User: What is the target?

Reply: It is a HIT domain-containing protein from Streptomycetaceae, possibly one domain of the full protein. The binder is an 87-residue minibinder.

User: Here are the sequences.

Target: MARTWADSWEAEWAGEGCAKCAQGRPDEDEWGVRWYADSFADAYLLKRPASPGYSVVVFRGRHVPDPALFTDAEFTGYWSAVRTVGAAIHRVYAPAQINYQCMNNSVAHVHTHVLPRYLDDSGPRTMLPDQAFAGAHSLAPAELLAQLARLKAALR

Starting binder: SLRVSEKELDKLNEASDEKQKLFLQALAIALKEAGSPDSLEAKDDIDAFLAKPKEERDYVAFIRRLARKYESDEIYDLMHYMIMGDQ

This is the structural model for those sequences.
Amino acid sequence: MARTWADSWEAEWAGEGCAKCAQGRPDEDEWGVRWYADSFADAYLLKRPASPGYSVVVFRGRHVPDPALFTDAEFTGYWSAVRTVGAAIHRVYAPAQINYQCMNNSVAHVHTHVLPRYLDDSGPRTMLPDQAFAGAHSLAPAELLAQLARLKAALR
Amino acid sequence: SLRVSEKELDKLNEASDEKQKLFLQALAIALKEAGSPDSLEAKDDIDAFLAKPKEERDYVAFIRRLARKYESDEIYDLMHYMIMGDQ
């Protein structure tokens, strides 16, 4: 059944039942494993990535549903973290481009999908299609650990 | 000198055989991706070690030998982040 905007959106936007607030700042959740953290953000490598290196940067500190509502310090800190994450991903995966998608539709808490794009991917010169996300496979445990180590090393 | 710390070796030694094997498999994958001659030789050394019977695998002794054989910041960094994780 498709979700609608009327289903609890106003309460979620205000922070009621926010899954990102409720989880705290874990090293790992159902979807990903953290490889970067600072005062403003955590970044998670997805366990079932739609493309190699796909990570999500999550804002931390308080519930903020839209980056337009950041303080100056939060704005600078959050986007500096996104930049740092993107730079590490460039070093490890050498993608053709990175898409930075800060939508906040499914969870009303600022987060940014850091989605690497490759010359041979399934959406050339346009958005990565839904099929790539739906068809993503879990990384084998050894592959996940290897990628996490390479990303952490690249942060230097 | 040995660039792998005693803390790293202790953490490796405390891990189950399954985790120790997983660590070396992951390290071999990362070294293959790094692609340097030393990294590729280290990958081959790991493959040879993992081919041994389980009872003959002394993971701590192997990591010490690997660290002594290769003086590579890349190999040391990868070992560190795999063993220590987020610590």
């Amino acid at each position: 059944m498709a979700r609608t905007w009327a289903d609890s959106w106003e309460a979620e936007w205000a922070g009621e039942g926010c899954a990102k607030c409720a989880q705290g700042r874990p090293d790992e959740d159902e979807w990903g494993v953290r490889w970067y953290a600072d005062s403003f953000a955590d970044a998670y490598l997805l366990k079932r990535p739609a493309s190699p290196g796909y990570s999500v940067v999550v804002f931390r500190g308080r519930h903020v549903p839209d980056p337009a509502l950041f303080t100056d310090a939060e704005f600078t800190g959050y986007w500096s973290a996104v930049r740092t994450v993107g730079a590490a991903i460039h070093r490890v995966y050498a993608p053709a481009q990175i898409n930075y998608q800060c939508m906040n539709n499914s969870v009303a808490h600022v987060h940014t999908h850091v989605l690497p794009r490759y010359l041979d991917d399934s959406g050339p010169r346009t958005m990565l299609p839904d099929q790539a996300f739906a068809g993503a496979h879990s990384l084998a445990p050894a592959e996940l650990l290897a990628q996490l180590a390479r990303l952490k090393a690249a942060l230097r | 000198s040995l660039r792998v710390s005693e803390k790293e070796l202790d953490k490796l030694n405390e891990a189950s055989d399954e985790k120790q094997k997983l660590f070396l498999q992951a390290l071999a994958i990362a070294l293959k991706e790094a692609g340097s001659p030393d990294s590729l030789e280290a990958k081959d050394d790991i493959d040879a070690f993992l081919a041994k019977p389980k009872e003959e695998r002394d993971y701590v002794a192997f990591i010490r030998r690997l660290a002594r054989k290769y003086e590579s910041d890349e190999i040391y960094d990868l070992m560190h982040y795999m063993i220590m994780g987020d610590q």

Where is the site?

Reply: Mostly on a target helix running from P141 to A153, with R156, D27 and R34 nearby. The binder meets it with its second helix (L22 to E33), its fifth helix (D77 to M82) and its tail. All structures and outcomes here are computed, and no experiment backs them.

User: What does M82->R do in the binder's fifth helix?

Reply: Predicted binding is sharply reduced. M82 rests against target A149, whereas the arginine variant cannot be placed reliably. A long, charged side chain probably suits this small nonpolar patch poorly.

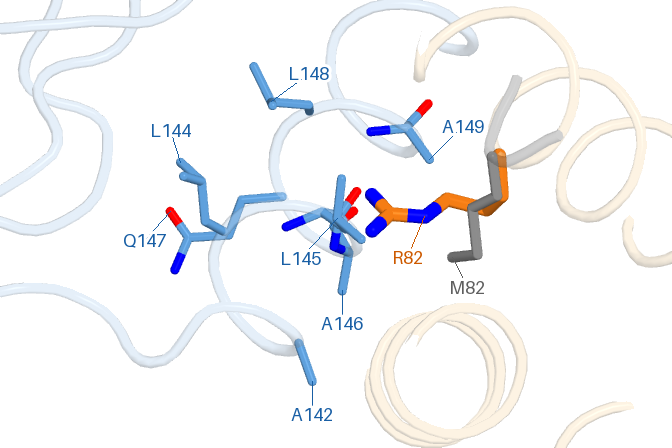
M82->R overlaid on the earlier pose near target L145, A146 and A149, with the old side chain gray, the new one orange and target residues blue. Each close-up shows one of several predicted models, with close polar atoms joined by dashes; the text counts only contacts that most of the models share.

User: And L22->M in the second helix?

Reply: The modelled interaction gets weaker. L22 covers target P141, A142 and L145; methionine keeps A142 and L145 but loses P141. Branched leucine seems to fit this end of the helix better.

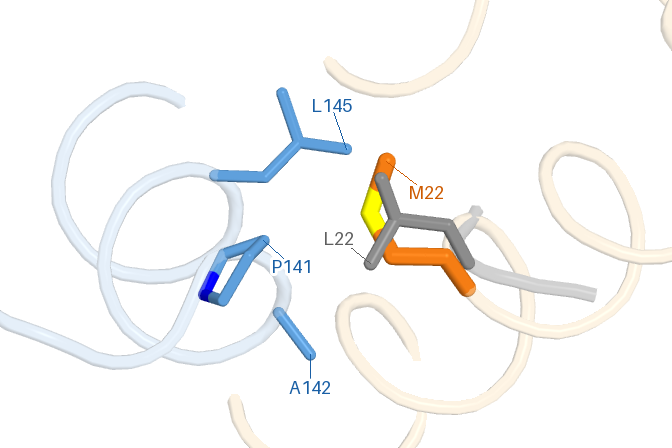
L22->M beside target P141, A142 and L145.

User: What about S5->T, in the opening loop?

Reply: Predicted binding is essentially unchanged. Neither side chain makes lasting contact with the target, and the starting design remains the running best.

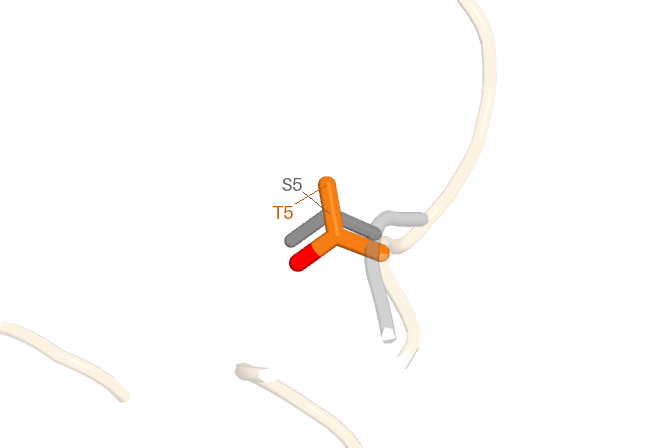
S5->T, with no target residue close enough to draw.

User: How does A26->E + A30->K fare?

Reply: It underperforms badly in silico. Binder A26 nestles against target A142, L145 and A146, and A30 against R150; the variant has no dependable placement. Glutamate may crowd a nonpolar surface and lysine may repel R150, but their effects cannot be separated.

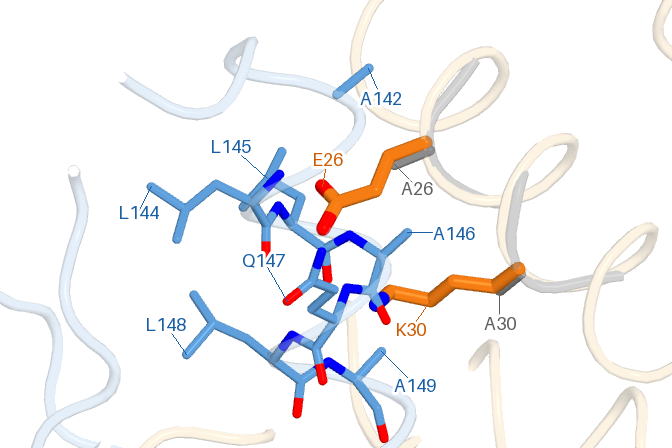
A26->E + A30->K overlaid on the earlier pose near target A142, L145, A146 and A149.

User: What happens with E33->K?

Reply: This variant is predicted to bind far more weakly. Binder E33 lies along target R150, and with lysine no trustworthy complex emerges. Putting a positive charge beside arginine is the likely problem.

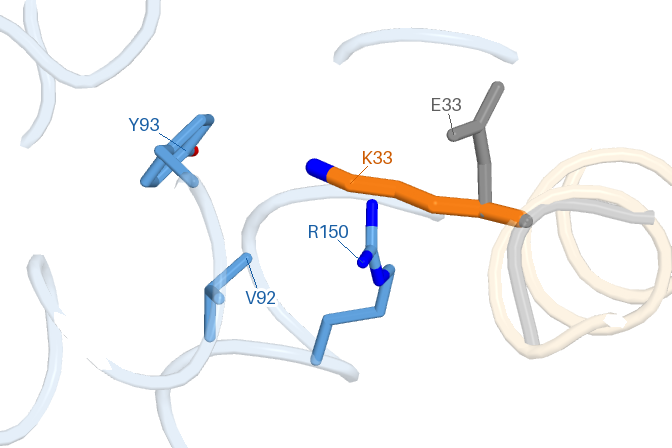
E33->K overlaid on the earlier pose near target V92, Y93 and R150.

User: And L22->H + I29->M?

Reply: Predicted binding is greatly reduced. L22 normally meets target P141, A142 and L145, and I29 meets A142, E143 and A146, but the variant's position is uncertain. Either swap could spoil the fit, since both replace branched nonpolar side chains.

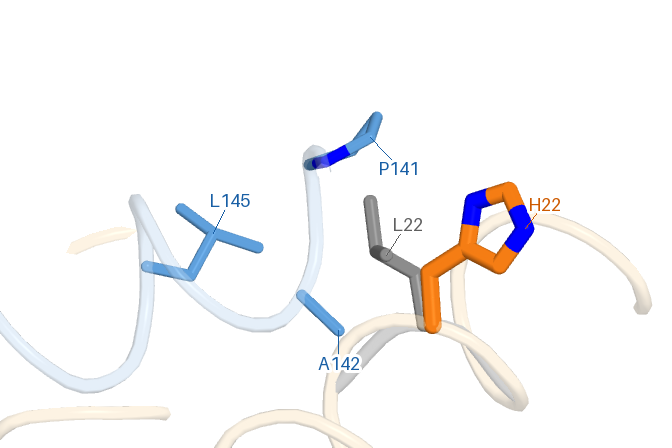
L22->H overlaid on the earlier pose near target P141, A142 and L145.

User: What does L2->R do in the opening loop?

Reply: It outperforms the starting design in silico and becomes the running best. L2 has no persistent target contact, while R2 approaches target R156, a like charge, which does not explain the gain. Elsewhere, binder D86 gains a salt bridge to target R34, so the benefit may be indirect.

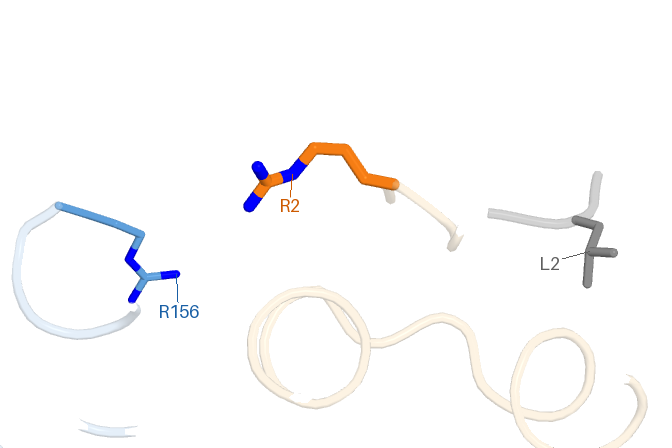
L2->R near target R156, with the old binder overlaid on the new pose.

User: How about M82->I on that design?

Reply: The modelled interaction gets stronger, so I82 joins R2 in the running best. Both side chains contact target A149. Binder E33 gains a salt bridge to R150, while D86 loses its bridge to R34. Compact, nonpolar isoleucine may seat the helices better, though the contacts leave the cause open.

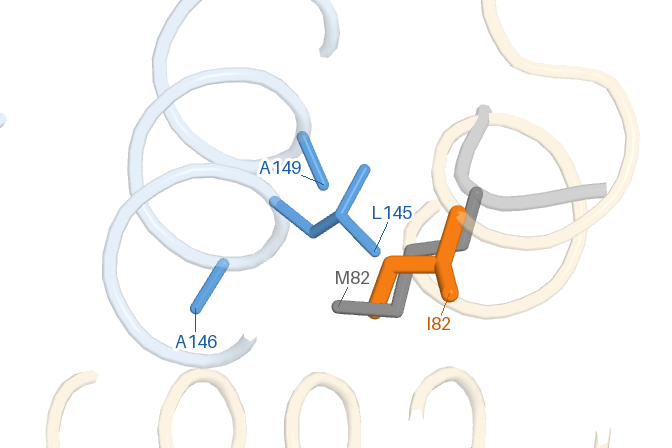
M82->I beside target L145, A146 and A149.

User: What comes of F23->P + L78->G?

Reply: Predicted binding is much reduced. Binder F23 only grazes target L145, while L78 leans on A149 and R150; the variant finds no convincing arrangement. Proline and glycine both tend to destabilize helices, and glycine also removes a contacting side chain, so either could be responsible.

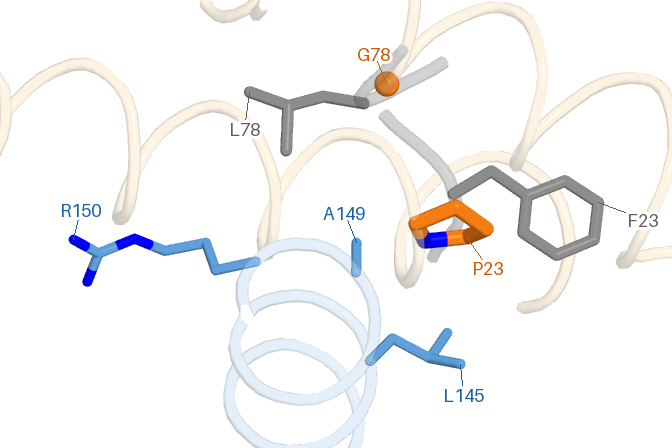
F23->P + L78->G overlaid on the earlier pose near target L145, A149 and R150.

User: And F23->Y + E33->L?

Reply: The pair underperforms heavily in silico. F23 skims target L145 and E33 forms a salt bridge with R150, whereas the variant cannot be positioned with confidence. Losing the acid is a plausible cause, but tyrosine's added hydroxyl may matter too.

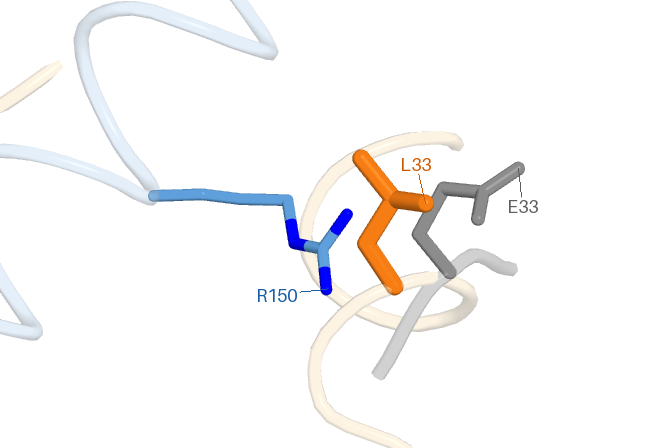
E33->L overlaid on the earlier pose near target R150.

User: What about A30->G + D77->P?

Reply: The modelled interaction gets far weaker. Binder A30 sits against target A146 and R150, but glycine only brushes A146. Proline gives up D77's salt bridge to R156 for a glancing contact with A153, and R2 no longer neighbors R156. Lost contacts and less stable helices could both contribute.

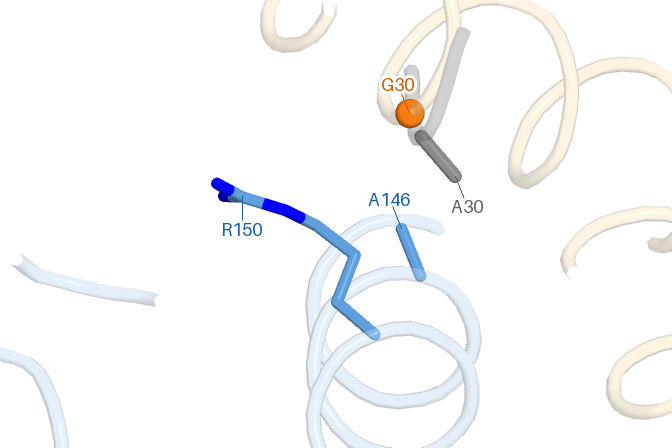
A30->G beside target A146 and R150.

User: How does I29->L + Y81->Q compare?

Reply: It is predicted to bind much more weakly. Leucine keeps target A142 and E143 but loses A146. Glutamine still reaches A149, K152 and A153, though without tyrosine's broad ring, and R2 again leaves R156. The fit is probably poorer, but neither swap can be singled out.

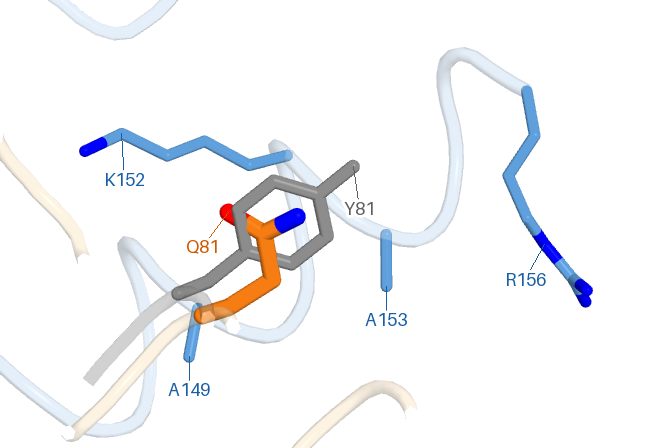
Y81->Q beside target A149, K152, A153 and R156.

User: And I29->T alone?

Reply: Predicted binding is steeply reduced. Threonine retains target A146 but loses A142 and E143, and binder A26 loses its own contact with A146. Threonine is branched like isoleucine, yet smaller and polar, which suggests this spot needs isoleucine's nonpolar bulk and shape.

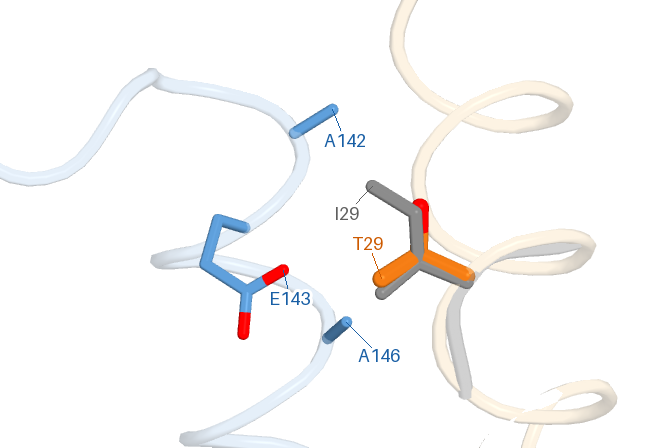
I29->T beside target A142, E143 and A146.

User: What does E33->P do?

Reply: It underperforms by a wide margin in silico. The salt bridge to target R150 gives way to a faint touch, and the binder shifts. A26 loses L145 and A146, and A30 loses R150, while binder E74 and D77 move onto A149 and L78 onto L145. Proline removes the charge and probably distorts the second helix.

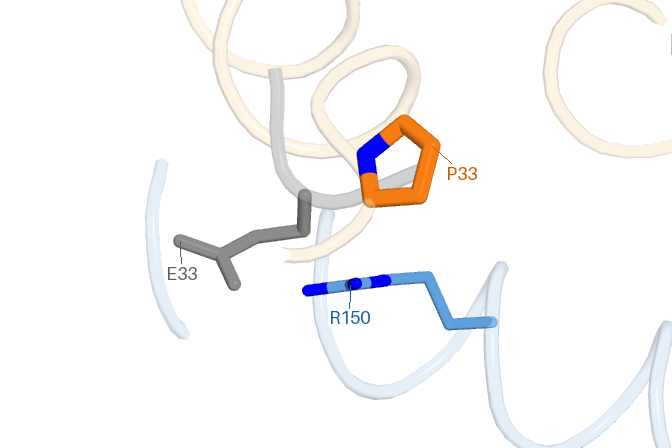
E33->P beside target R150.

User: How about E33->D + D86->N?

Reply: Predicted binding is improved, and both swaps enter the running best. D33 still lies against target R150, though without the salt bridge and close to like-charged E143. In the tail, D86 only grazes K152, whereas N86 contacts D27 and hydrogen-bonds to K152 and the backbone of R34. A neutral amide plausibly suits acidic D27 better, but no variant isolates that swap.

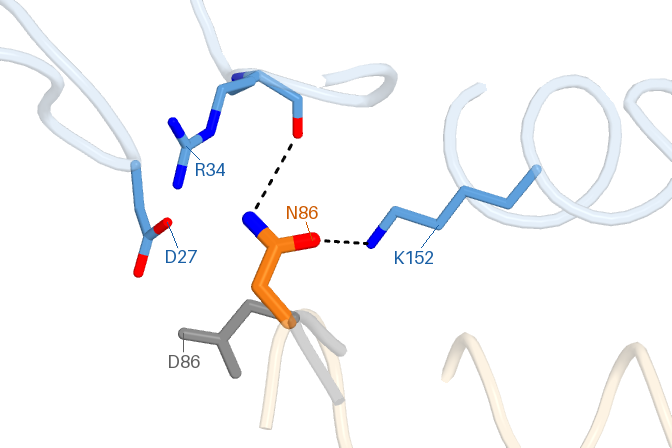
D86->N beside target D27, R34 and K152.

User: And D33->N?

Reply: The modelled interaction gets much weaker. D33 sits between target R150 and E143, and the asparagine variant has no reliable placement. The side chains are nearly the same size, so the negative charge appears to matter, even with E143 nearby.

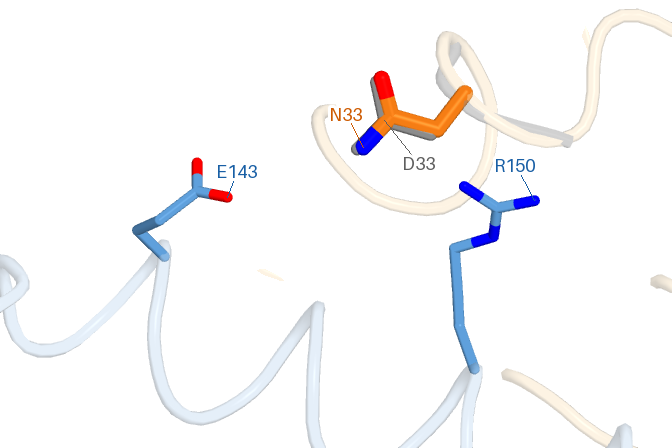
D33->N overlaid on the earlier pose near target E143 and R150.

User: Which design is best overall?

Reply: The one carrying L2->R + E33->D + M82->I + D86->N. It far outperforms the start in silico, with a confidently predicted interface.

Its sequence: SRRVSEKELDKLNEASDEKQKLFLQALAIALKDAGSPDSLEAKDDIDAFLAKPKEERDYVAFIRRLARKYESDEIYDLMHYIIMGNQ

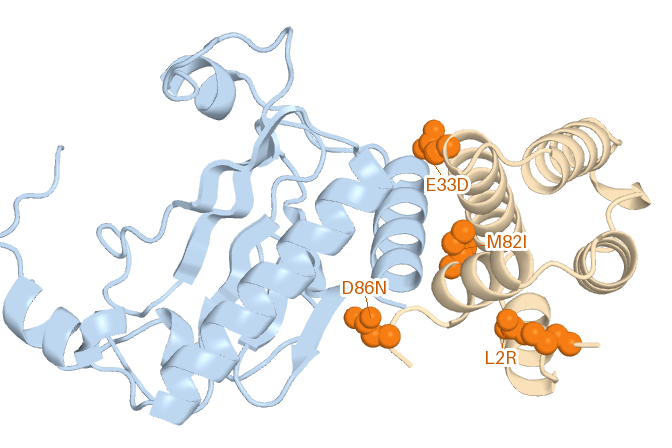
The whole final complex, with the target pale blue, the binder pale orange and side chains that differ from the start as orange spheres.

User: What does this target want from a binder?

Reply: The predictions favor close nonpolar packing along its alanine-rich helix. Binder L22 and I29 supply branched side chains around target P141 to A146, and I82 does so at A149. Small A26 and A30, nonpolar L78 and aromatic Y81 complete that surface, though they are changed only in pairs, so their individual importance is less certain.

At the edges, the predictions favor an acid at binder position 33 beside target R150. The best design also keeps D77 paired with R156, G85's backbone bonded to K152, and an amide at 86 near D27, R34 and K152. R2 helps for unclear reasons.

They disfavor charged side chains on the nonpolar patch, a neutral or positive residue at 33, methionine at 22, threonine at 29, and proline or glycine in the contacting helices.